The target was a bacterial biphenyl 2,3-dioxygenase.

Target sequence: MGFVKVGTVDQAPPGTAKVYEVEGKSIAVCNVGGKFYAIDDACTHDGGSLDQGELDGFEIECPRHAARFDVRSGEVTAPPADDPVTTFNVRVQGNDIELEV

Starting binder sequence: NFMLYVLRGDARLRRVYPDLVAAGRRLFVLLNQPDADIAEMRQLWHRILELRRQARTNRELREFAQIIVDWAEKNLREWLARQGRSFEEEMR

Computed backbone of the complex, before any changes:
């Protein structure tokens, strides 16, 4: 209903994406220069796991067919995906990473 | 990159994967501009088709090329329709 703890900042260094399973959803949490963003982990092109892809600035690249998404907005930034990914609210409370799903 | 590993023993196919990615990404940029040059889109479309032809001899590359072709055709058709234009006529 509100924010729930999923992990800690220590486990999510800058430049990384890590998937968390929360309330039946797979959510990729991306650390871009110390700021956290959360998106659906499933690439909208073919369901590839975005947390396994390369995070380059605010863009995450699906490892399957190189589609890219902006982690801030979920919008597509490179083909072959056509649809955005869902975004989620994420916050840091002390050392805790929390998601609102 | 797995695709580049699969193809590194075939000099003729070594450039096809990165060229498909680059052509698709350039076309993506143009499709997000309502006043983009249709002639450049046509050139990219035909380049993507030629890259698909070159990909015929490698199953994984052929499958990727077809994904890019399908994506490009769908998006070009939609973009051109918004301009009141036919894909079949403009991409000939």
């Amino acid at each position: 209903m509100g924010f729930v703890k999923v992990g800690t900042v220590d486990q999510a260094p800058p430049g990384t994406a890590k998937v968390y399973e929360v309330e039946g959803k797979s959510i990729a949490v991306c650390n871009v220069g110390g700021k956290f963003y959360a998106i659906d982990d499933a690439c909208t092109h073919d369901g590839g796991s975005l947390d396994q892809g390369e995070l380059d600035g605010f863009e995450i690249e699906c490892p399957r067919h190189a589609a890219r998404f902006d982690v801030r907005s979920g919008e597509v930034t490179a083909p072959p995906a056509d649809d955005p990914v869902t975004t989620f609210n994420v916050r840091v409370q002390g050392n805790d990473i929390e998601l609102e799903v | 990159n797995f695709m580049l590993y699969v193809l590194r023993g075939d000099a003729r196919l070594r450039r096809v994967y990165p060229d498909l990615v680059a052509a698709g990404r350039r076309l993506f940029v143009l499709l997000n501009q309502p006043d983009a040059d249709i002639a450049e889109m046509r050139q990219l479309w035909h380049r993507i088709l030629e890259l698909r032809r070159q990909a015929r001899t490698n199953r994984e590359l052929r499958e990727f090329a077809q994904i890019i072709v399908d994506w490009a055709e769908k998006n070009l058709r939609e973009w051109l329709a918004r301009q009141g234009r036919s894909f079949e006529e403009e991409m000939r």

All structures and changes in binding described here were predicted by computation, not measured.

## Candidate 1: F64L+I68V+W71S

The predicted interaction with the target suffered greatly under F64L+I68V+W71S. In helix 4 of the starting binder, F64 had rested on target H65, I68 had grazed target P80, and W71 had covered target P79 and P80 while hydrogen-bonding to D82. The variant had no reliable bound pose. Aromatic rings pack well against proline and histidine, so their removal was a plausible cause.

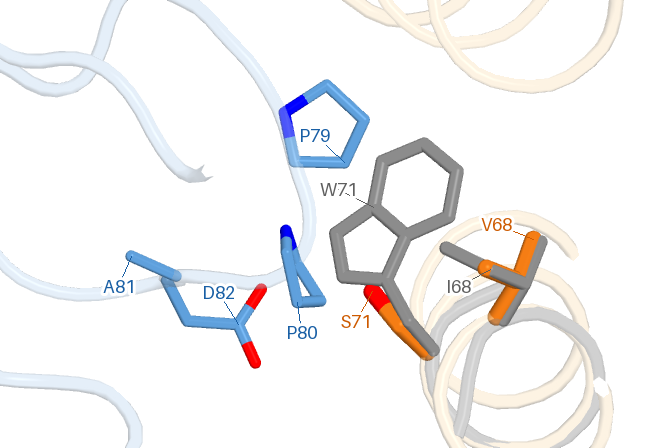
W71S and I68V are overlaid on the earlier pose near target P79, P80 and D82, with old side chains gray, new ones orange and target residues blue. Only one of the repeated predictions is pictured each time, with dashes for its possible hydrogen bonds; only those that persist from model to model count as bonds in the text.

## Candidate 2: R25W+F28T

The computed expectation was that R25W+F28T weakened binding severely. In binder helix 2, R25 had formed a salt bridge with target E61, hydrogen-bonded to the A66 backbone, and lain against A78 and the like-charged R68. Binder F28 had covered target V76, T77 and P79. No convincing complex emerged, perhaps because tryptophan lacks arginine's charge and threonine offers little nonpolar surface.

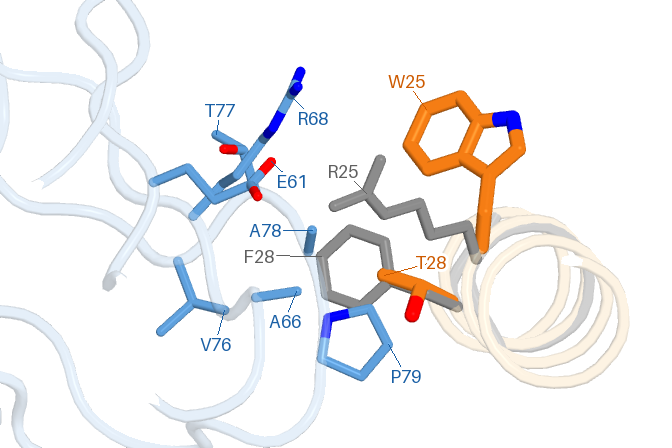
R25W and F28T are overlaid on the earlier pose beside target E61, R68 and V76 to P79.

## Candidate 3: R25E+F64L

When introduced into the starting binder, R25E+F64L sharply impaired predicted binding, and the variant could not be placed reliably. Glutamate at binder position 25 would probably repel target E61, arginine's former partner, while leucine at 64 removed the ring that had met target H65. Either edit could have done the damage.

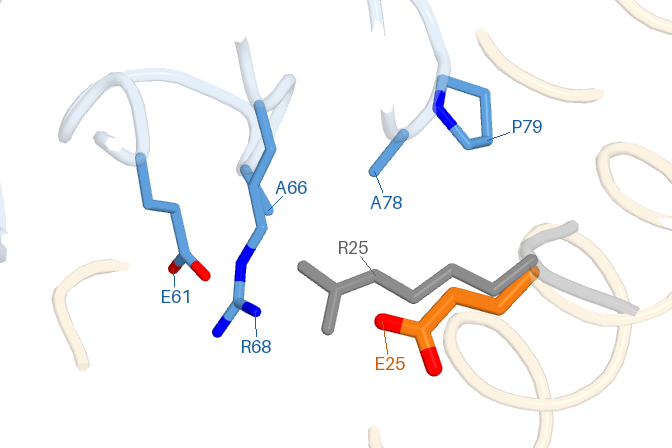
R25E is overlaid on the earlier pose near target E61, A66 and R68.

## Candidate 4: F64T+I67D

Modelled binding under F64T+I67D was heavily impaired. Binder I67 had nestled against target H45, H65 and P80, one helical turn from binder F64. The variant's pose was uncertain, but burying a charged aspartate among those rings would likely be costly, especially with a smaller neighbor at 64.

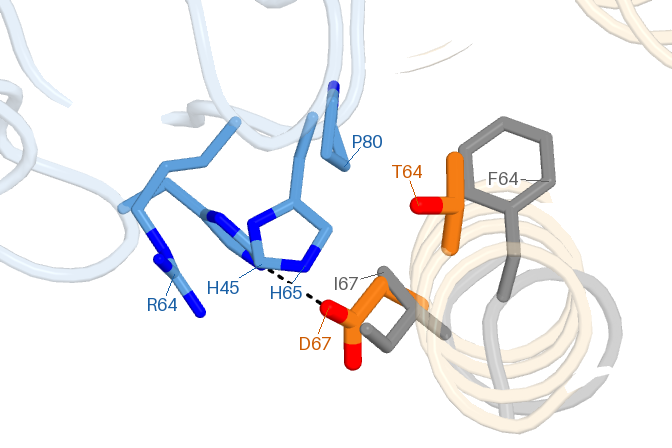
I67D and F64T are shown with target H45, R64, H65 and P80.

## Candidate 5: F64I+K74E

The interaction between the target and the F64I+K74E variant was predicted to suffer badly. K74, in binder helix 4, had made a salt bridge with target D82, so glutamate presumably turned attraction into repulsion. The aromatic partner of target H65 went too, and no dependable pose remained to examine.

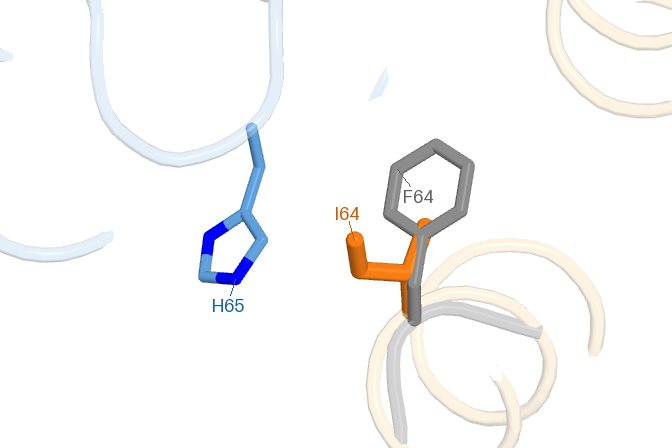
F64I is overlaid on the earlier pose next to target H65.

## Candidate 6: G24Y+W71I

The prediction was that G24Y+W71I weakened binding greatly, leaving no well-defined complex. G24 in binder helix 2 had only brushed target P79, and a tyrosine there may have lacked room. Isoleucine at binder position 71 could supply neither tryptophan's flat face for the target prolines nor its hydrogen bond to D82.

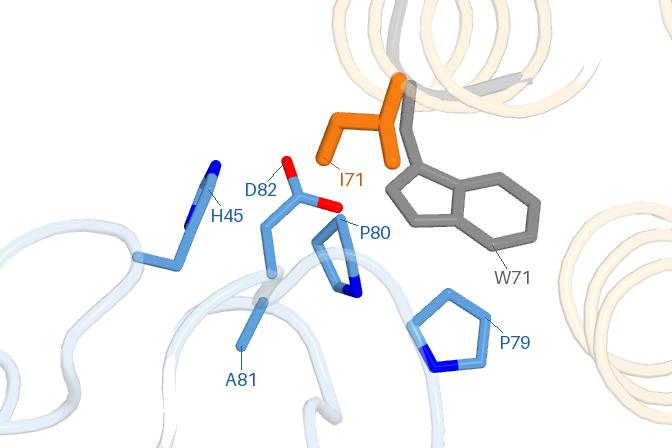
W71I is overlaid on the earlier pose among target H45, P79, P80 and D82.

## Candidate 7: R25E+F28Y

Placed in the starting binder, still the running best, R25E+F28Y strongly impaired computed binding. The charge facing target E61 was again reversed, and the ring lying on target V76, T77 and P79 gained a hydroxyl. With no trustworthy pose, the hydroxyl's own effect stayed unclear.

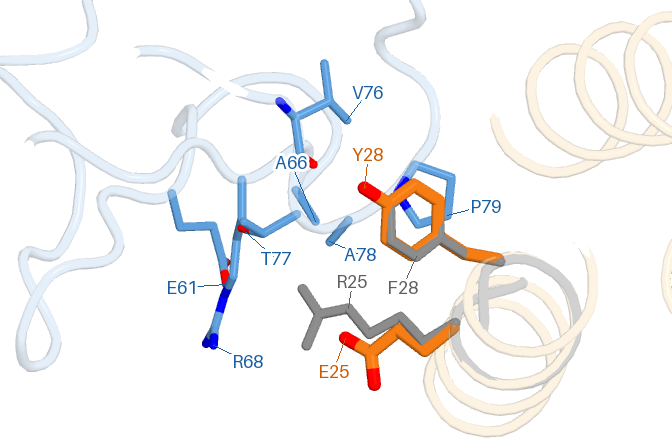
R25E and F28Y are overlaid on the earlier pose near target E61, R68, V76 and P79.

## Candidate 8: F2Y+N75H

Predicted binding under F2Y+N75H was improved, and this candidate became the running best. In binder helix 4, H75 hydrogen-bonded to target D82 as asparagine had, while binder W71 lost its own bond to that aspartate. Position 2, in binder helix 1, had no stable target contact before or after. Histidine may have suited D82 better, but the contacts did not clearly explain the gain.

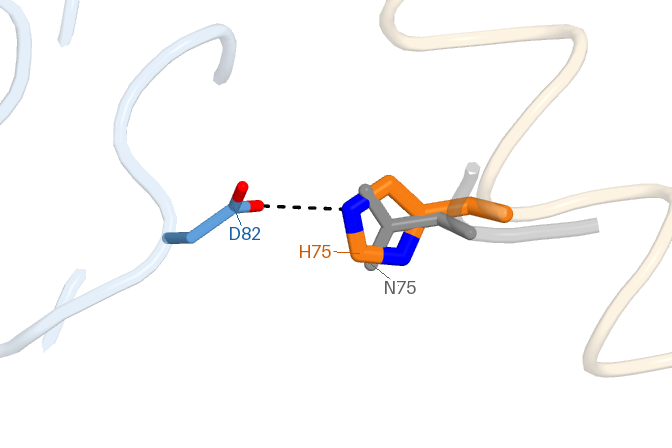
N75H is shown with target D82.

## Candidate 9: R25L+F28L+F64I

The modelled interaction suffered severely under R25L+F28L+F64I, and no reliable pose was found. The binder gave up its salt bridge to target E61, along with the rings that had met target P79 and H65. All the replacements were hydrophobic, which suggested that nonpolar character could not stand in for shape and charge.

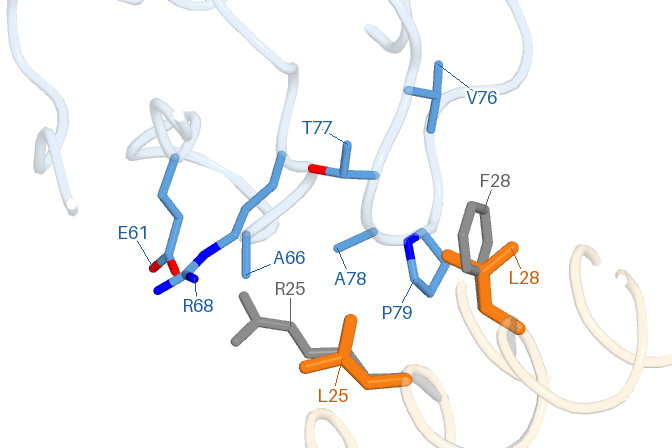
R25L and F28L are overlaid on the earlier pose beside target E61, R68 and V76 to P79.

## Candidate 10: N58H+F64Y+E78R

The expectation from modelling was that N58H+F64Y+E78R strengthened binding, and all three edits were carried forward. Binder Y64 kept an aromatic ring against target H65. Binder positions 58, in a loop, and 78, in helix 4, made no lasting target contact in either form. F64Y was thus the only edit at the interface, although indirect effects of the others could not be excluded.

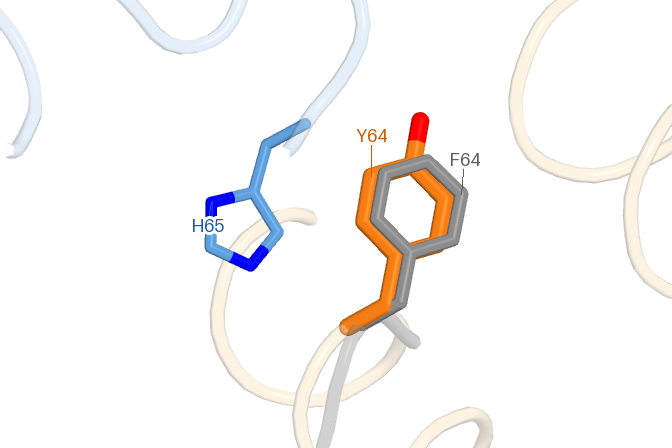
F64Y is shown beside target H65.

## Candidate 11: Y64T+H75N

When introduced into the running best, Y64T+H75N greatly impaired predicted binding. Binder T64 still touched target H65, N75 still hydrogen-bonded to target D82, and binder W71 regained its bond to D82. The contacts therefore looked intact, but a small threonine probably covered much less of the histidine than tyrosine had.

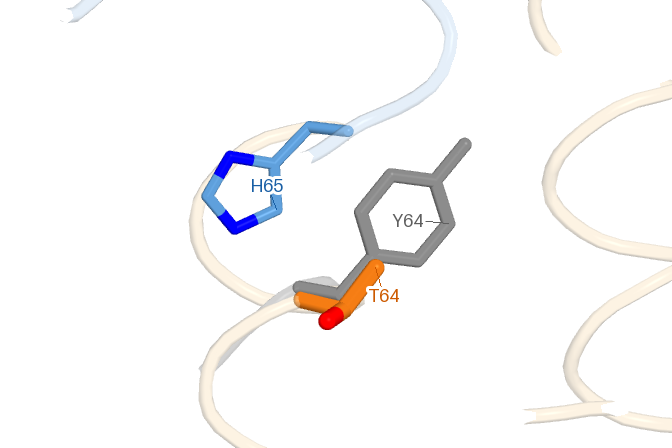
Y64T is shown beside target H65.

## Candidate 12: R25Q+F28G

Computed binding under R25Q+F28G was badly impaired, with no settled pose. Neutral glutamine could not keep the salt bridge to target E61, and glycine left no side chain to cover target V76, T77 and P79. Glycine may also have loosened binder helix 2.

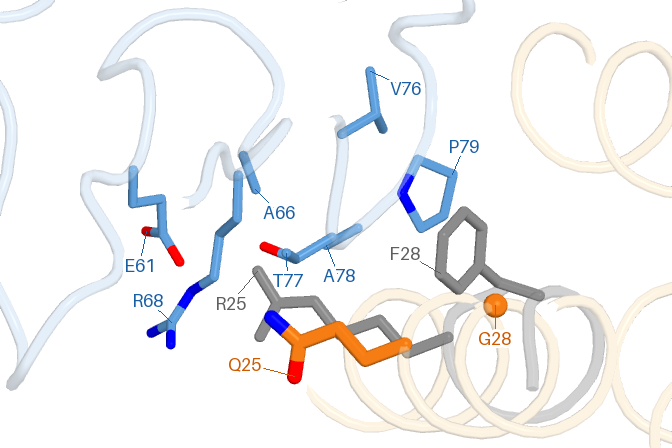
R25Q and F28G are shown with target E61, R68 and V76 to P79.

## Candidate 13: R25F+K74R

The interaction between the target and the R25F+K74R variant was expected to suffer greatly. Binder F25 reached only target A78, losing arginine's contacts with E61, A66 and R68. Binder R74 preserved the salt bridge with target D82, making position 25 the likelier source of the loss.

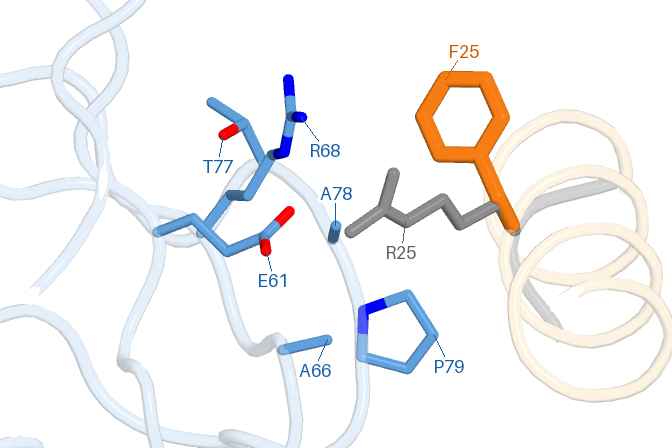
R25F is shown with target E61, A66, R68 and A78.

## Candidate 14: Y64F+H75N+E88D

The prediction was that Y64F+H75N+E88D weakened binding. Binder F64 and N75 kept their respective contacts with target H65 and D82, and binder W71 again bonded to D82. Position 88, in binder helix 5, had no steady contact either way. Candidate 11 had shared H75N and fallen further with threonine at 64, which supported a preference for an aromatic ring there.

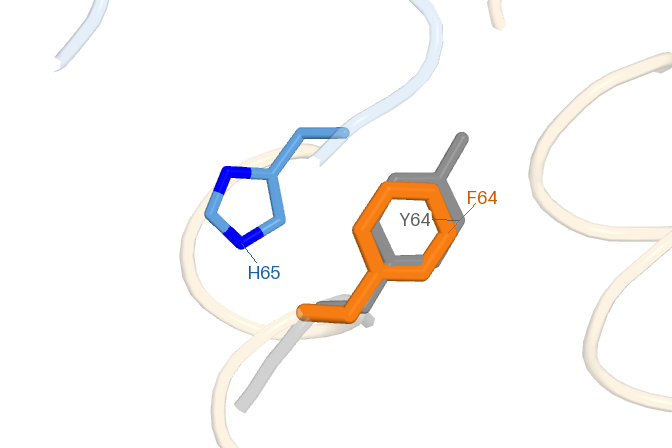
Y64F is shown beside target H65.

## Candidate 15: V6E+P18R

Added to the running best, V6E+P18R improved modelled binding, and both edits were kept. Neither binder position, 6 in helix 1 or 18 in helix 2, steadily touched the target before or after. However, binder Y2 now lay against target P63 and R64 and formed a backbone-to-backbone hydrogen bond with P63. The edits may have shifted how the helices sat, since proline constrains a helical backbone. In this complex, binder F28 also reached target A78, while binder R25 no longer showed its bonds to target E61 and A66.

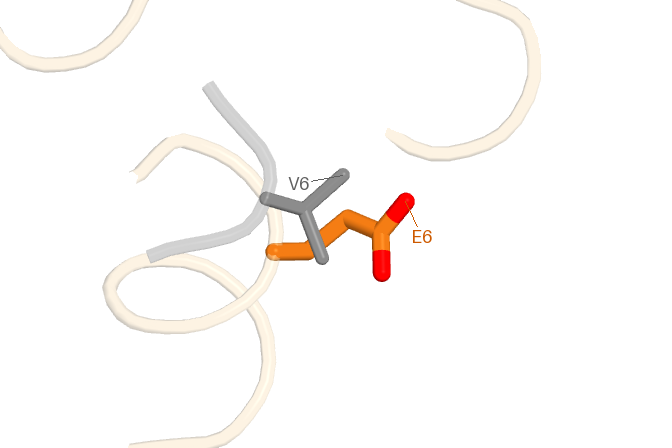
V6E is shown with no target residue near enough to be drawn.

## Candidate 16: R25N+K74R+H75Y

Predicted binding under R25N+K74R+H75Y was impaired relative to the new running best. Binder R25 had leaned on target R68 and A78, whereas the shorter asparagine only skimmed A78 and P79. Binder R74 and Y75 maintained the bonds to target D82, and Y75 added packing there. Lost reach at position 25 seemed the simplest explanation.

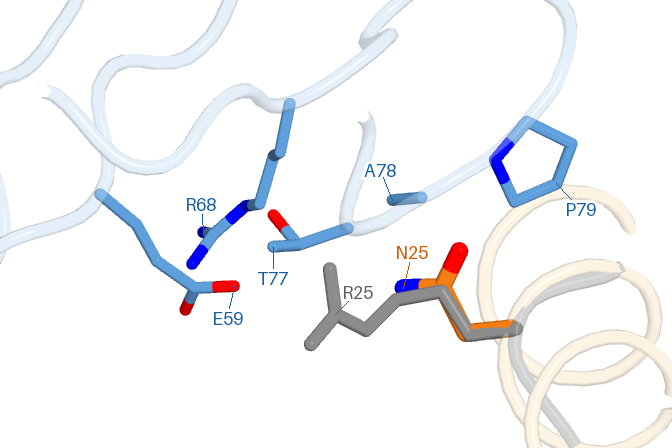
R25N is shown with target R68, A78 and P79.

## Candidate 17: Y2L+R25D+F28R

The computed interaction suffered heavily under Y2L+R25D+F28R. Binder L2 still touched target P63 but lost the backbone bond and the R64 contact. Binder D25 traded its packing for a salt bridge with target R68, and R28 hydrogen-bonded to the target backbone at V76 and T77 but stopped packing against V76. Binder N1, I68 and W71 gained contacts with target E61, P80 and D82, respectively. The new polar bonds may not have repaid the lost packing and the cost of stripping water from charged groups.

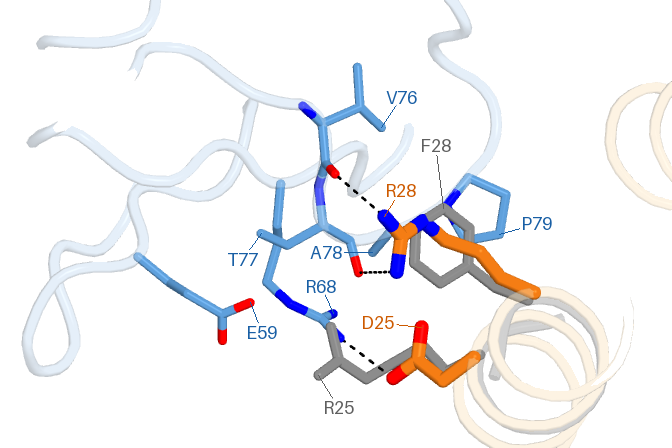
F28R and R25D are shown with target R68 and V76 to P79.

## Candidate 18: F28Y+Y64T

The expectation was that F28Y+Y64T weakened binding greatly. Binder Y28 gained a hydrogen bond to the backbone of target V76 but no longer packed against V76 or A78. Binder T64 stayed on target H65 without a ring, and binder Y2 lost its packing against target P63 and R64. Again, an added hydrogen bond apparently failed to offset a poorer fit.

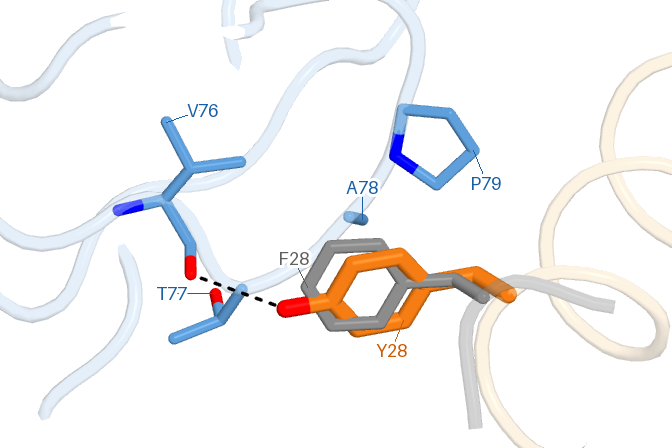
F28Y is shown with target V76, T77, A78 and P79.

## Candidate 19: N1Y+G24I+R25N

When introduced into the running best, N1Y+G24I+R25N severely impaired predicted binding. Y1, at the binder's tip, and I24 turned glancing contacts into packing against target P63 and P79, respectively. Binder Y2 gained a hydrogen bond to target Q52, and W71 bonded to target D82 and the P80 backbone. Binder N25 again only grazed the target, but the contacts did not explain so large a drop.

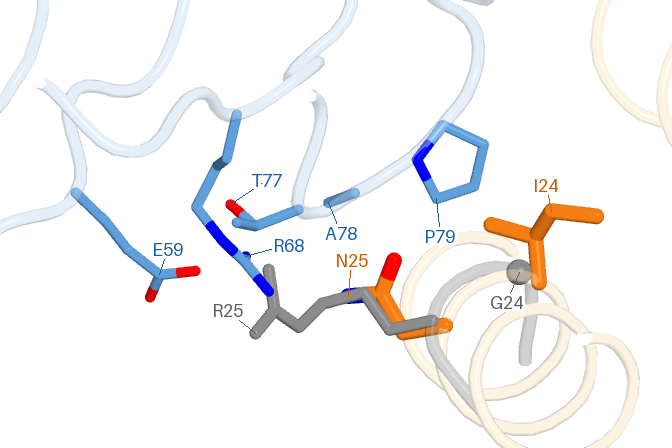
R25N and G24I are shown with target R68, A78 and P79.

## The overall best

Candidate 15 was the best design, with predicted binding far better than at the start. It carried F2Y+V6E+P18R+N58H+F64Y+N75H+E78R.

Final sequence: NYMLYELRGDARLRRVYRDLVAAGRRLFVLLNQPDADIAEMRQLWHRILELRRQARTHRELREYAQIIVDWAEKHLRRWLARQGRSFEEEMR

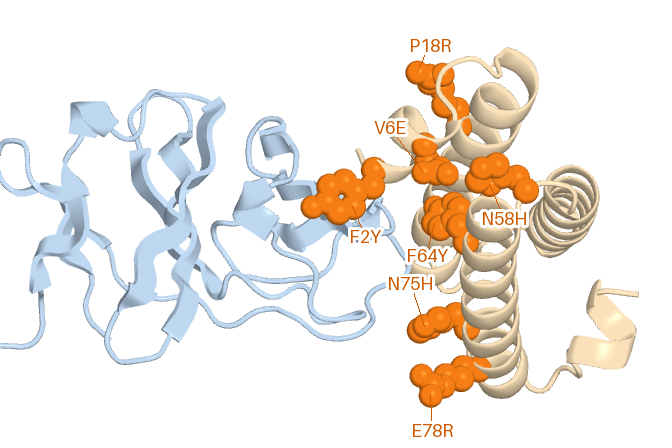
The final complex is shown with the target pale blue, the binder pale orange and side chains that differ from the start as orange spheres.

## What this target wanted from a binder

The predictions favored large side chains fitted against the target's loops. In binder helix 4, that meant an aromatic ring at 64 against target H65, nonpolar I67 against target H45, H65 and P80, and W71 over target P79 and P80. Target D82 was best served by a positive charge at binder position 74 and a hydrogen-bonding residue at 75, histidine in the best design.

In binder helix 2, the predictions favored phenylalanine at 28 across target V76 to P79, and the long arginine at 25 against target R68 and A78, despite the like charge. Binder Y2 extended the interface to target P63 and R64 after edits away from the contact surface.

The changes to avoid, by these predictions, were replacing binder R25 or F28, removing the rings at 64 or 71, placing acids at 67 or 74, and enlarging G24. Extra hydrogen bonds did not rescue candidates that gave up packing. Because every candidate combined edits, these preferences remained inferences, firmest at the repeatedly varied positions 25, 28 and 64.